Stepwise substitutions in a nanobody against a gluconate 2-dehydrogenase subunit 3 family protein

The starting design was a 125-residue nanobody that lay with its CDR2, CDR3 and one framework face against a gluconate 2-dehydrogenase subunit 3 family protein from Chloroflexota. All structures and binding effects described here were computed, and none was measured.

Target sequence: MKINSNEIKILYSFFDQIIPSDELMPSATAVISLFDFEKLLLENNKYKISLDQIIYFIKKEPNTRVAGGPSSLSEPQKVEIIKLMEALIPNDLLMFIEIIYLLYYSKKEVHEKIGWNPDEFAEENKMHPFDSSILKNIKKRDPFWREV

Starting design: QVQLQESGGGLVQPGGSLRLSCAASGLTFSTYTMGWFRQAPGKEREFVAMISLFFGLTDYADSVKGRFTISRDNGKNTVYLQMDSLKPEDTAVYYCAAIKLPFRRTSPGSPTHSWGQGTQVTVSS

Numbering is sequential along each chain and follows no antibody scheme. In CDR2, F54, F55 and L57 together covered a largely hydrophobic patch formed by target Y47, L94, M95 and I99, while binder S52 hydrogen-bonded to target E98. CDR3 rested on target Y101 and Y105, and framework F37, R45 and W115 gathered around target W116. Each step made substitutions in the best binder so far, termed the reference.

Step 1 introduced L57I+P108A. L57 had lain against target Y47, M95, E98 and I99, whereas binder P108 only grazed target D22. The prediction was that making this pair would compromise binding, and the starting design remained the reference. The variant could not be placed reliably, so contacts offered no explanation.

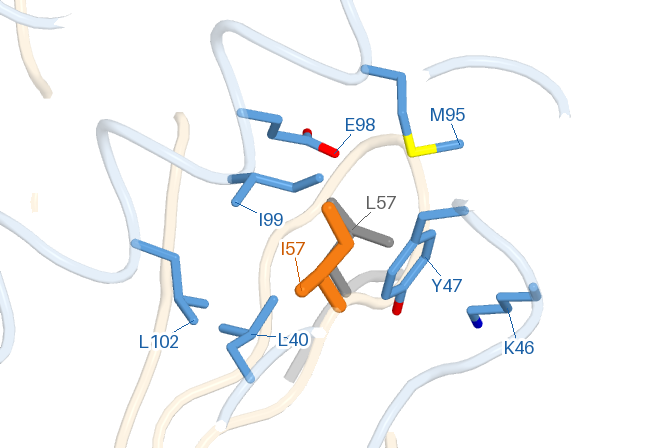
L57I is shown with the old side chain gray, the new one orange and target residues, including Y47, M95 and I99, blue. Here and below, any dashes link polar atoms that lie close in one sampled model; the text goes by what most predictions agree on, which may be fewer bonds.

Step 2 introduced F103R+T112K. F103 had brushed target Y101, and binder T112 had no consistent partner. The pair boosted predicted affinity and entered the reference. The binder shifted and its Q39 left target P118; binder R103 merely skimmed target F144, and binder K112 remained free. These contacts did not explain the gain, although added positive charge may have suited a target rich in acidic residues.

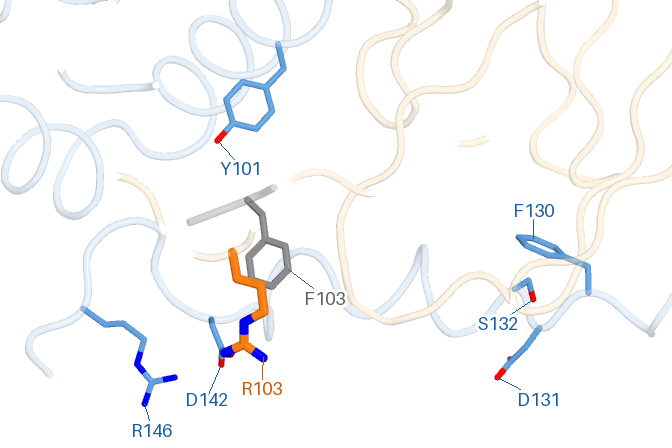
F103R is shown with target Y101, F130, D131 and D142.

Step 3 introduced L53H+I99K. L53 had made marginal contact with target E98, and binder I99 had rested on target Y105. The predicted direction of binding was downward, and the pair was dropped. No dependable pose emerged. Burying a lysine charge among aromatic rings may have been costly, but the histidine could also have contributed.

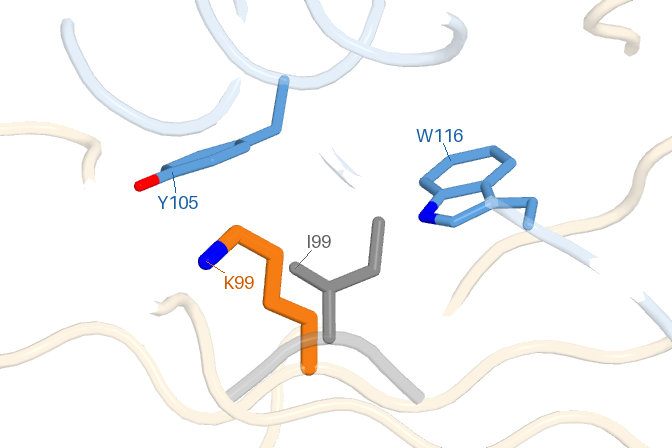
I99K is shown with target Y105 and W116, the variant overlaid on the earlier pose.

Step 4 introduced S52D+F54L. The S52 side chain and F54 backbone had hydrogen-bonded to target E98, and binder F54 also touched target L94 and I138. If both changes were made, binding would probably be about the same, so the reference stood. In a shifted pose, binder L54 still reached target L94, while binder D52 sat near the like charge of target E98. The serine hydrogen bond thus seemed dispensable, unless the leucine compensated for its loss.

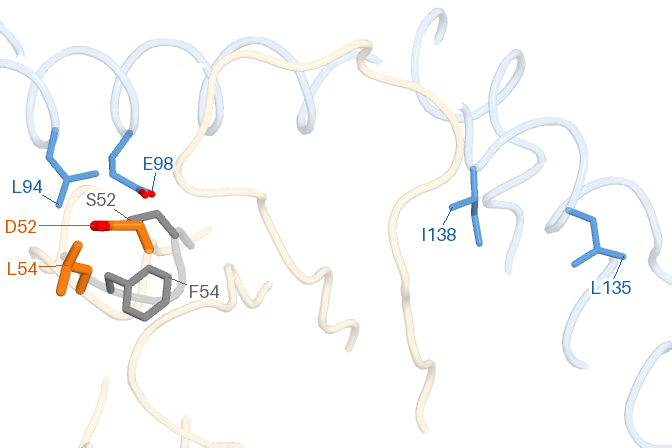
S52D+F54L is shown with target L94, E98, L135 and I138.

Step 5 introduced G26A+S114R. G26 had grazed target F130, and binder S114 had no persistent contact. The pair left predicted affinity essentially unchanged and was not retained. Binder R114 hydrogen-bonded to the backbone of target E124, but the pose moved and binder R105 lost its salt bridge to target E86. Gain and loss may have cancelled.

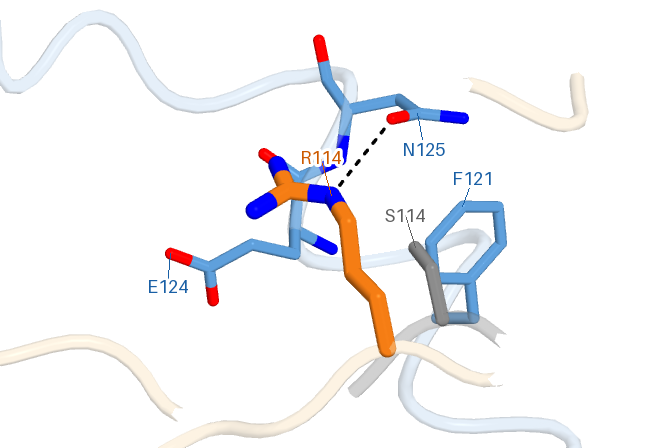
S114R is shown with target F121, E124 and N125.

Step 6 introduced L101Y, replacing a leucine that had touched target Y101 and Y105. Predicted binding showed no clear movement, and the reference was kept. The new tyrosine met target E98 and Y101 in a shifted pose that again lacked the salt bridge from binder R105. The larger ring apparently exchanged contacts without net benefit.

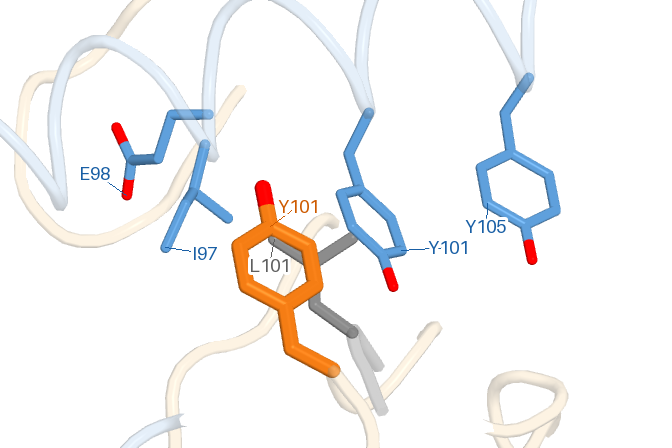
L101Y is shown with target I97, E98, Y101 and Y105.

Step 7 introduced S52D+L57G. The serine had hydrogen-bonded to target E98, and the leucine had nestled against target Y47, M95, E98 and I99. Making both changes was expected to compromise binding severely, and they were discarded. The variant had no reliable placement. Because S52D had been tolerated in step 4, the likelier cause was glycine, which removes hydrophobic bulk and loosens the backbone, though L57G was not tested alone.

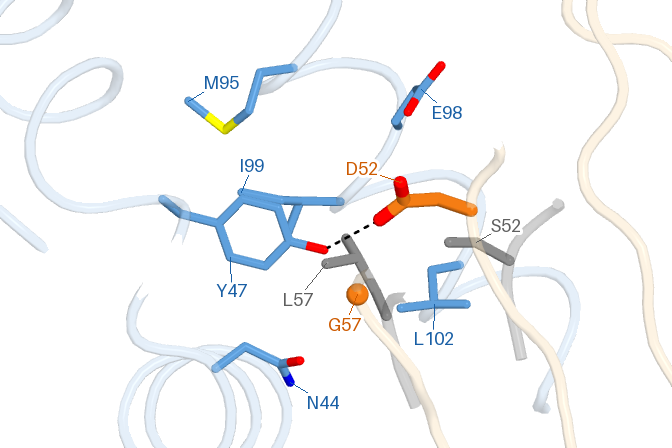
S52D+L57G is shown with target Y47, M95, E98 and I99.

Step 8 introduced S52K+I99L, at residues that had contacted target E98 and Y105, respectively. The pair sharply reduced predicted affinity and was set aside. Although lysine could in principle pair with target E98, no trustworthy pose supported this. Either its length or the altered branching at binder position 99 may have fitted poorly.

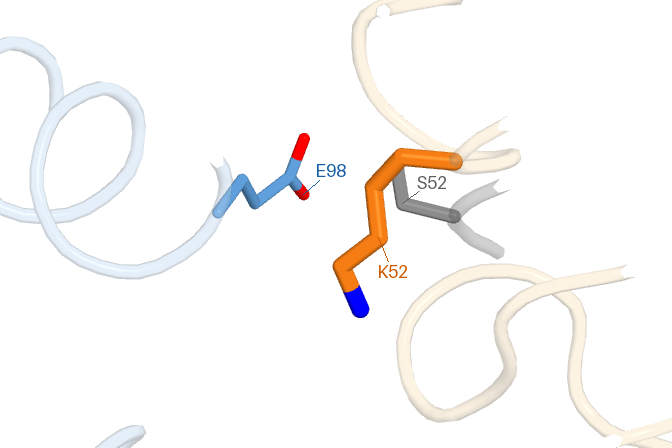
S52K is shown with target E98.

Step 9 introduced F55T. The phenylalanine had covered target L94, M95 and E98, with a backbone hydrogen bond to the last. Predicted binding moved downward, and F55 stayed. The variant's pose was uncertain, but a small polar side chain probably could not cover this hydrophobic surface.

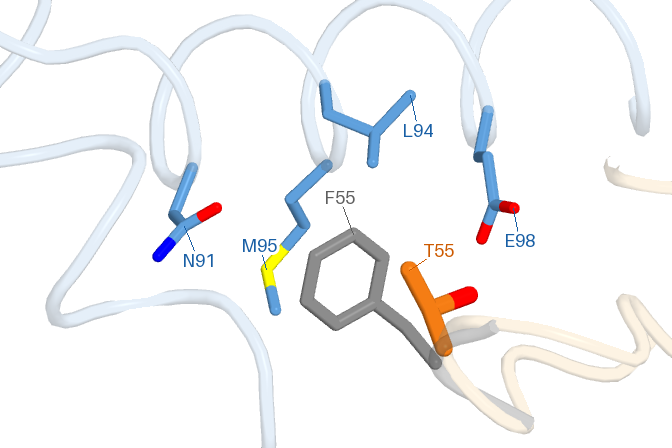
F55T is shown with target N91, L94, M95 and E98, the variant overlaid on the earlier pose.

Step 10 introduced S114Y, at a serine with no consistent target partner. If this change were made, binding would probably be greatly improved, and the variant became the reference. The tyrosine made no lasting contact either, but the pose shifted. Binder L57 reached target K46, binder R105 met target I18, and the backbone of binder R104 hydrogen-bonded to target Y101, while a few other contacts lapsed. The effect appeared indirect, perhaps arising from how the ring supported the base of CDR3.

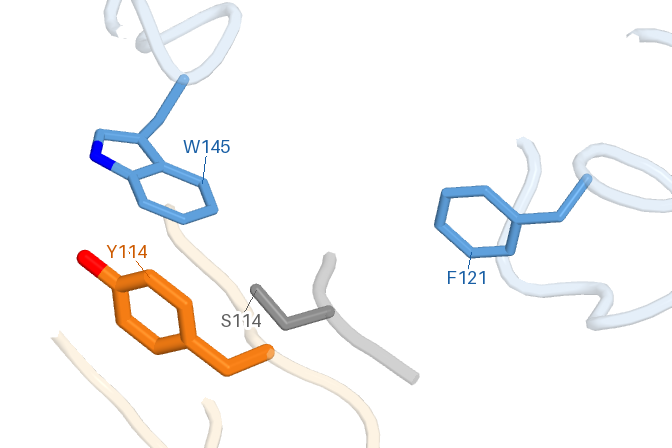
S114Y is shown with target F121 and W145.

Step 11 introduced L57I+P108A into this reference. L57 now touched target K46, Y47, M95, E98 and I99, and binder P108 lay against target I19, M25 and Y104. The pair raised predicted affinity and was carried forward. Binder I57 exchanged target K46 and M95 for target L40, binder A108 kept target M25 and Y104, and binder S52 regained packing against target E98. Since the same pair had been unfavorable in step 1, its value seemed to depend on the pose set by the intervening substitutions.

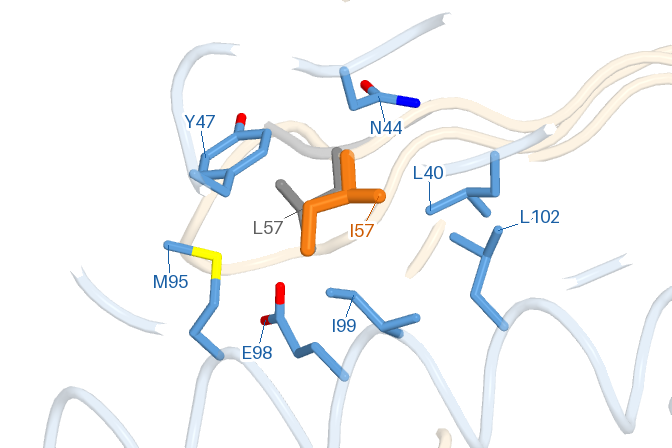
L57I is shown with target L40, Y47, E98 and I99.

Step 12 introduced Y114S, restoring serine where the tyrosine had no stable target contact. The predicted direction was steeply downward, so Y114 was retained. The serine was also unpartnered, but as the binder moved, its R105 left target I18 and its L101 left target Y105. This supported an indirect role for the tyrosine in positioning CDR3.

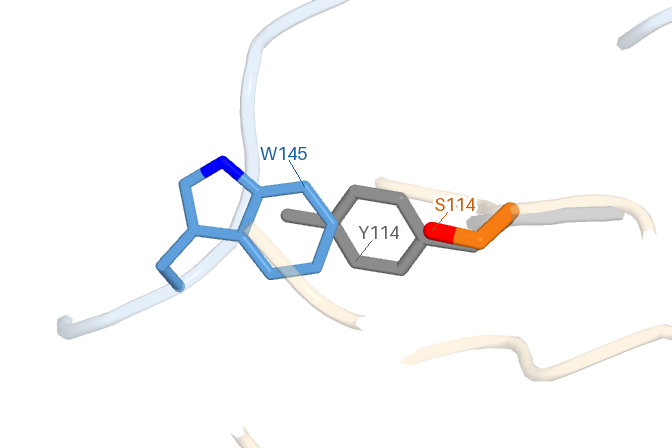
Y114S is shown with target W145, the earlier binder overlaid on the new pose.

Step 13 introduced T106G+P111Y. The T106 backbone had hydrogen-bonded to target I18 and Y101, and binder P111 had sat against target Y105 and W116. With both changes, binding would probably be compromised, and neither was kept. In the altered pose, binder G106 held only the bond to target I18, binder Y111 turned to target I114, and binder G109 lost its backbone bond to target Y105. Adding glycine and removing proline may each have loosened the loop.

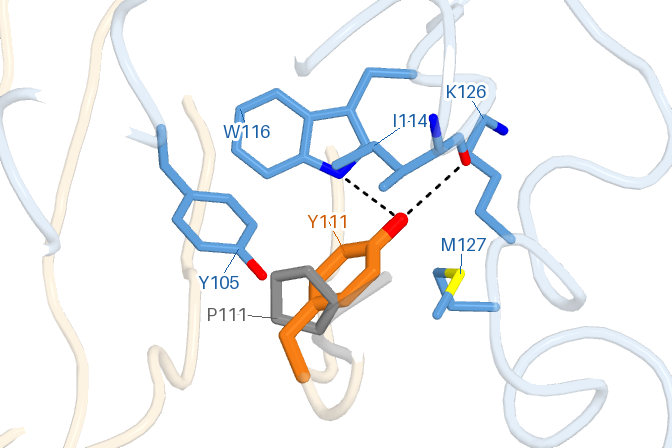
P111Y is shown with target Y105, I114 and W116.

Step 14 introduced G56A+R104S. G56 had skimmed target K46, and binder R104 had formed a salt bridge with target E86. The pair strongly compromised predicted affinity and was rejected. The backbone of binder A56 gained a hydrogen bond to target K46, but the pose shifted, the salt bridge vanished and binder P111 left target W116. Loss of the charge pair was a plausible cause, although a cost from the alanine could not be excluded.

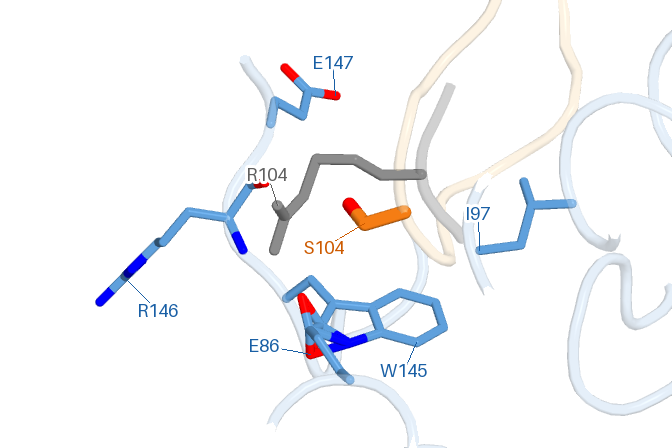
R104S is shown with target E86, I97 and W145.

Step 15 introduced F55Q, where the ring still lay across target L94, M95 and E98. Predicted binding fell steeply, and the reference stood. The glutamine only grazed target K46, and the displacement also drew binder I99 and P111 off target W116. As with threonine, a polar side chain seemed unable to anchor CDR2.

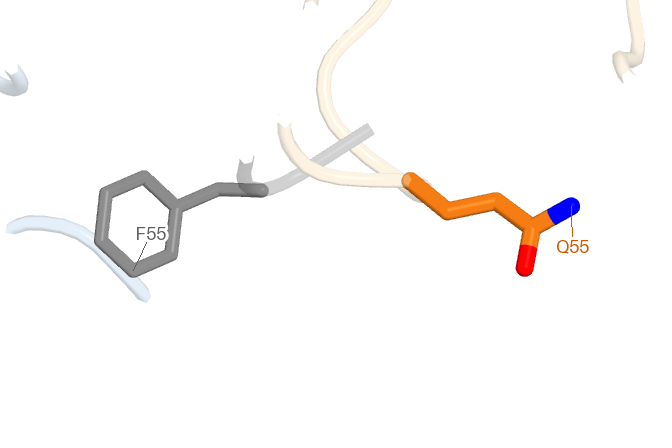
F55Q is shown with the earlier binder overlaid on the new pose and no target residue near enough to draw.

Step 16 introduced R104D+R105G. R104 had paired with target E86, while binder R105 had hydrogen-bonded to the backbone of target Q17 and lain along target I18 and V79. Making both changes was expected to weaken binding greatly, and the arginines were kept. The pose moved, all these contacts disappeared, and binder T106 and G109 lost their backbone hydrogen bonds. Charge reversal near a glutamate and removal of a long side chain probably combined to unseat this stretch of CDR3.

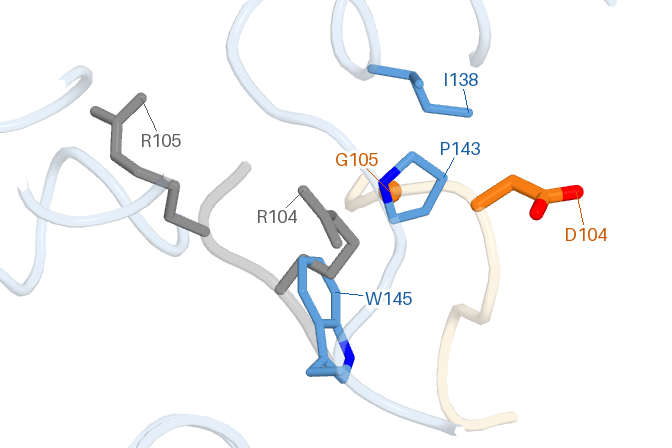
R104D+R105G is shown with target I138, P143 and W145, the earlier binder overlaid on the new pose.

Step 17 introduced F55L, again replacing the ring over target L94, M95 and E98. The substitution greatly lowered predicted affinity and was not adopted. No credible pose was obtained. Taken with the threonine and glutamine results, this suggested that hydrophobicity alone was insufficient and that the site favored a broad, flat ring.

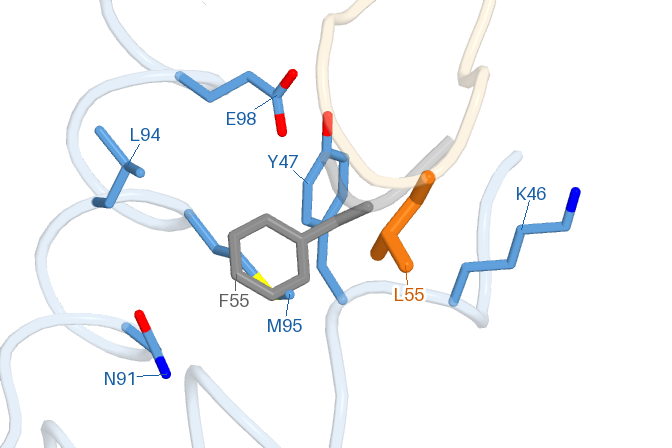
F55L is shown with target Y47, L94, M95 and E98.

Step 18 introduced L101F+R103P. L101 had touched target Y101 and Y105, and binder R103 had by now settled on target L94. The predicted direction was sharply downward, leaving the reference unchanged. In a shifted pose, binder F101 met target I97 and Y101, binder P103 only brushed target F144, and binder T106 lost both backbone hydrogen bonds. A ring at binder position 101 had been tolerated in step 6, so distortion by proline seemed the likelier cause, though the backgrounds differed.

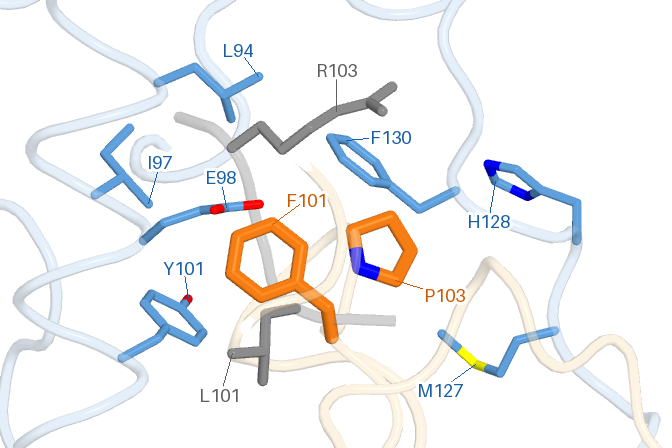
L101F+R103P is shown with target L94, I97, E98 and Y101.

The best design overall was that of step 11, carrying L57I+F103R+P108A+T112K+S114Y. It was predicted to bind far better than the starting design, with a confidently modelled interface.

Final design: QVQLQESGGGLVQPGGSLRLSCAASGLTFSTYTMGWFRQAPGKEREFVAMISLFFGITDYADSVKGRFTISRDNGKNTVYLQMDSLKPEDTAVYYCAAIKLPRRRTSAGSPKHYWGQGTQVTVSS

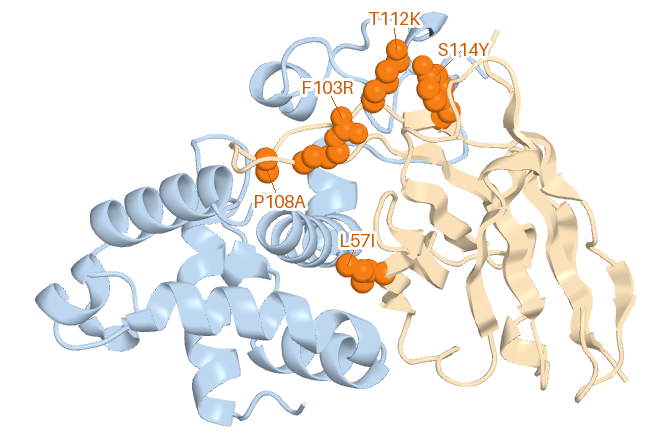
The final complex is shown with the target pale blue, the binder pale orange and side chains differing from the start as orange spheres.

Against this target, the predictions favored a hydrophobic anchor in CDR2. Binder position 55 called for phenylalanine over target L94 and M95, and binder position 57 for a branched aliphatic residue against target Y47 and I99, with the choice of leucine or isoleucine apparently depending on context. Binder positions 52 and 54 tolerated one joint replacement. On the framework, F37, R45 and W115 packed around target W116, while binder E44, D62 and K65 paired with target K108, K39 and E43, respectively; none of these was varied.

In CDR3, the predictions favored R104 opposite target E86, binder R105 along target I18 and V79, and nonpolar side chains at binder positions 99, 101 and 111 against the target's aromatic rings, although this evidence came mostly from paired substitutions. The clearest single gain was tyrosine at binder position 114, which seemed to position the loop without steadily touching the target. The changes to avoid were shrinking the CDR2 anchors, removing that tyrosine or the arginines at 104 and 105, and, more tentatively, placing lysine at binder position 52 or 99 or adding glycine or proline where the CDR3 backbone bonded to the target.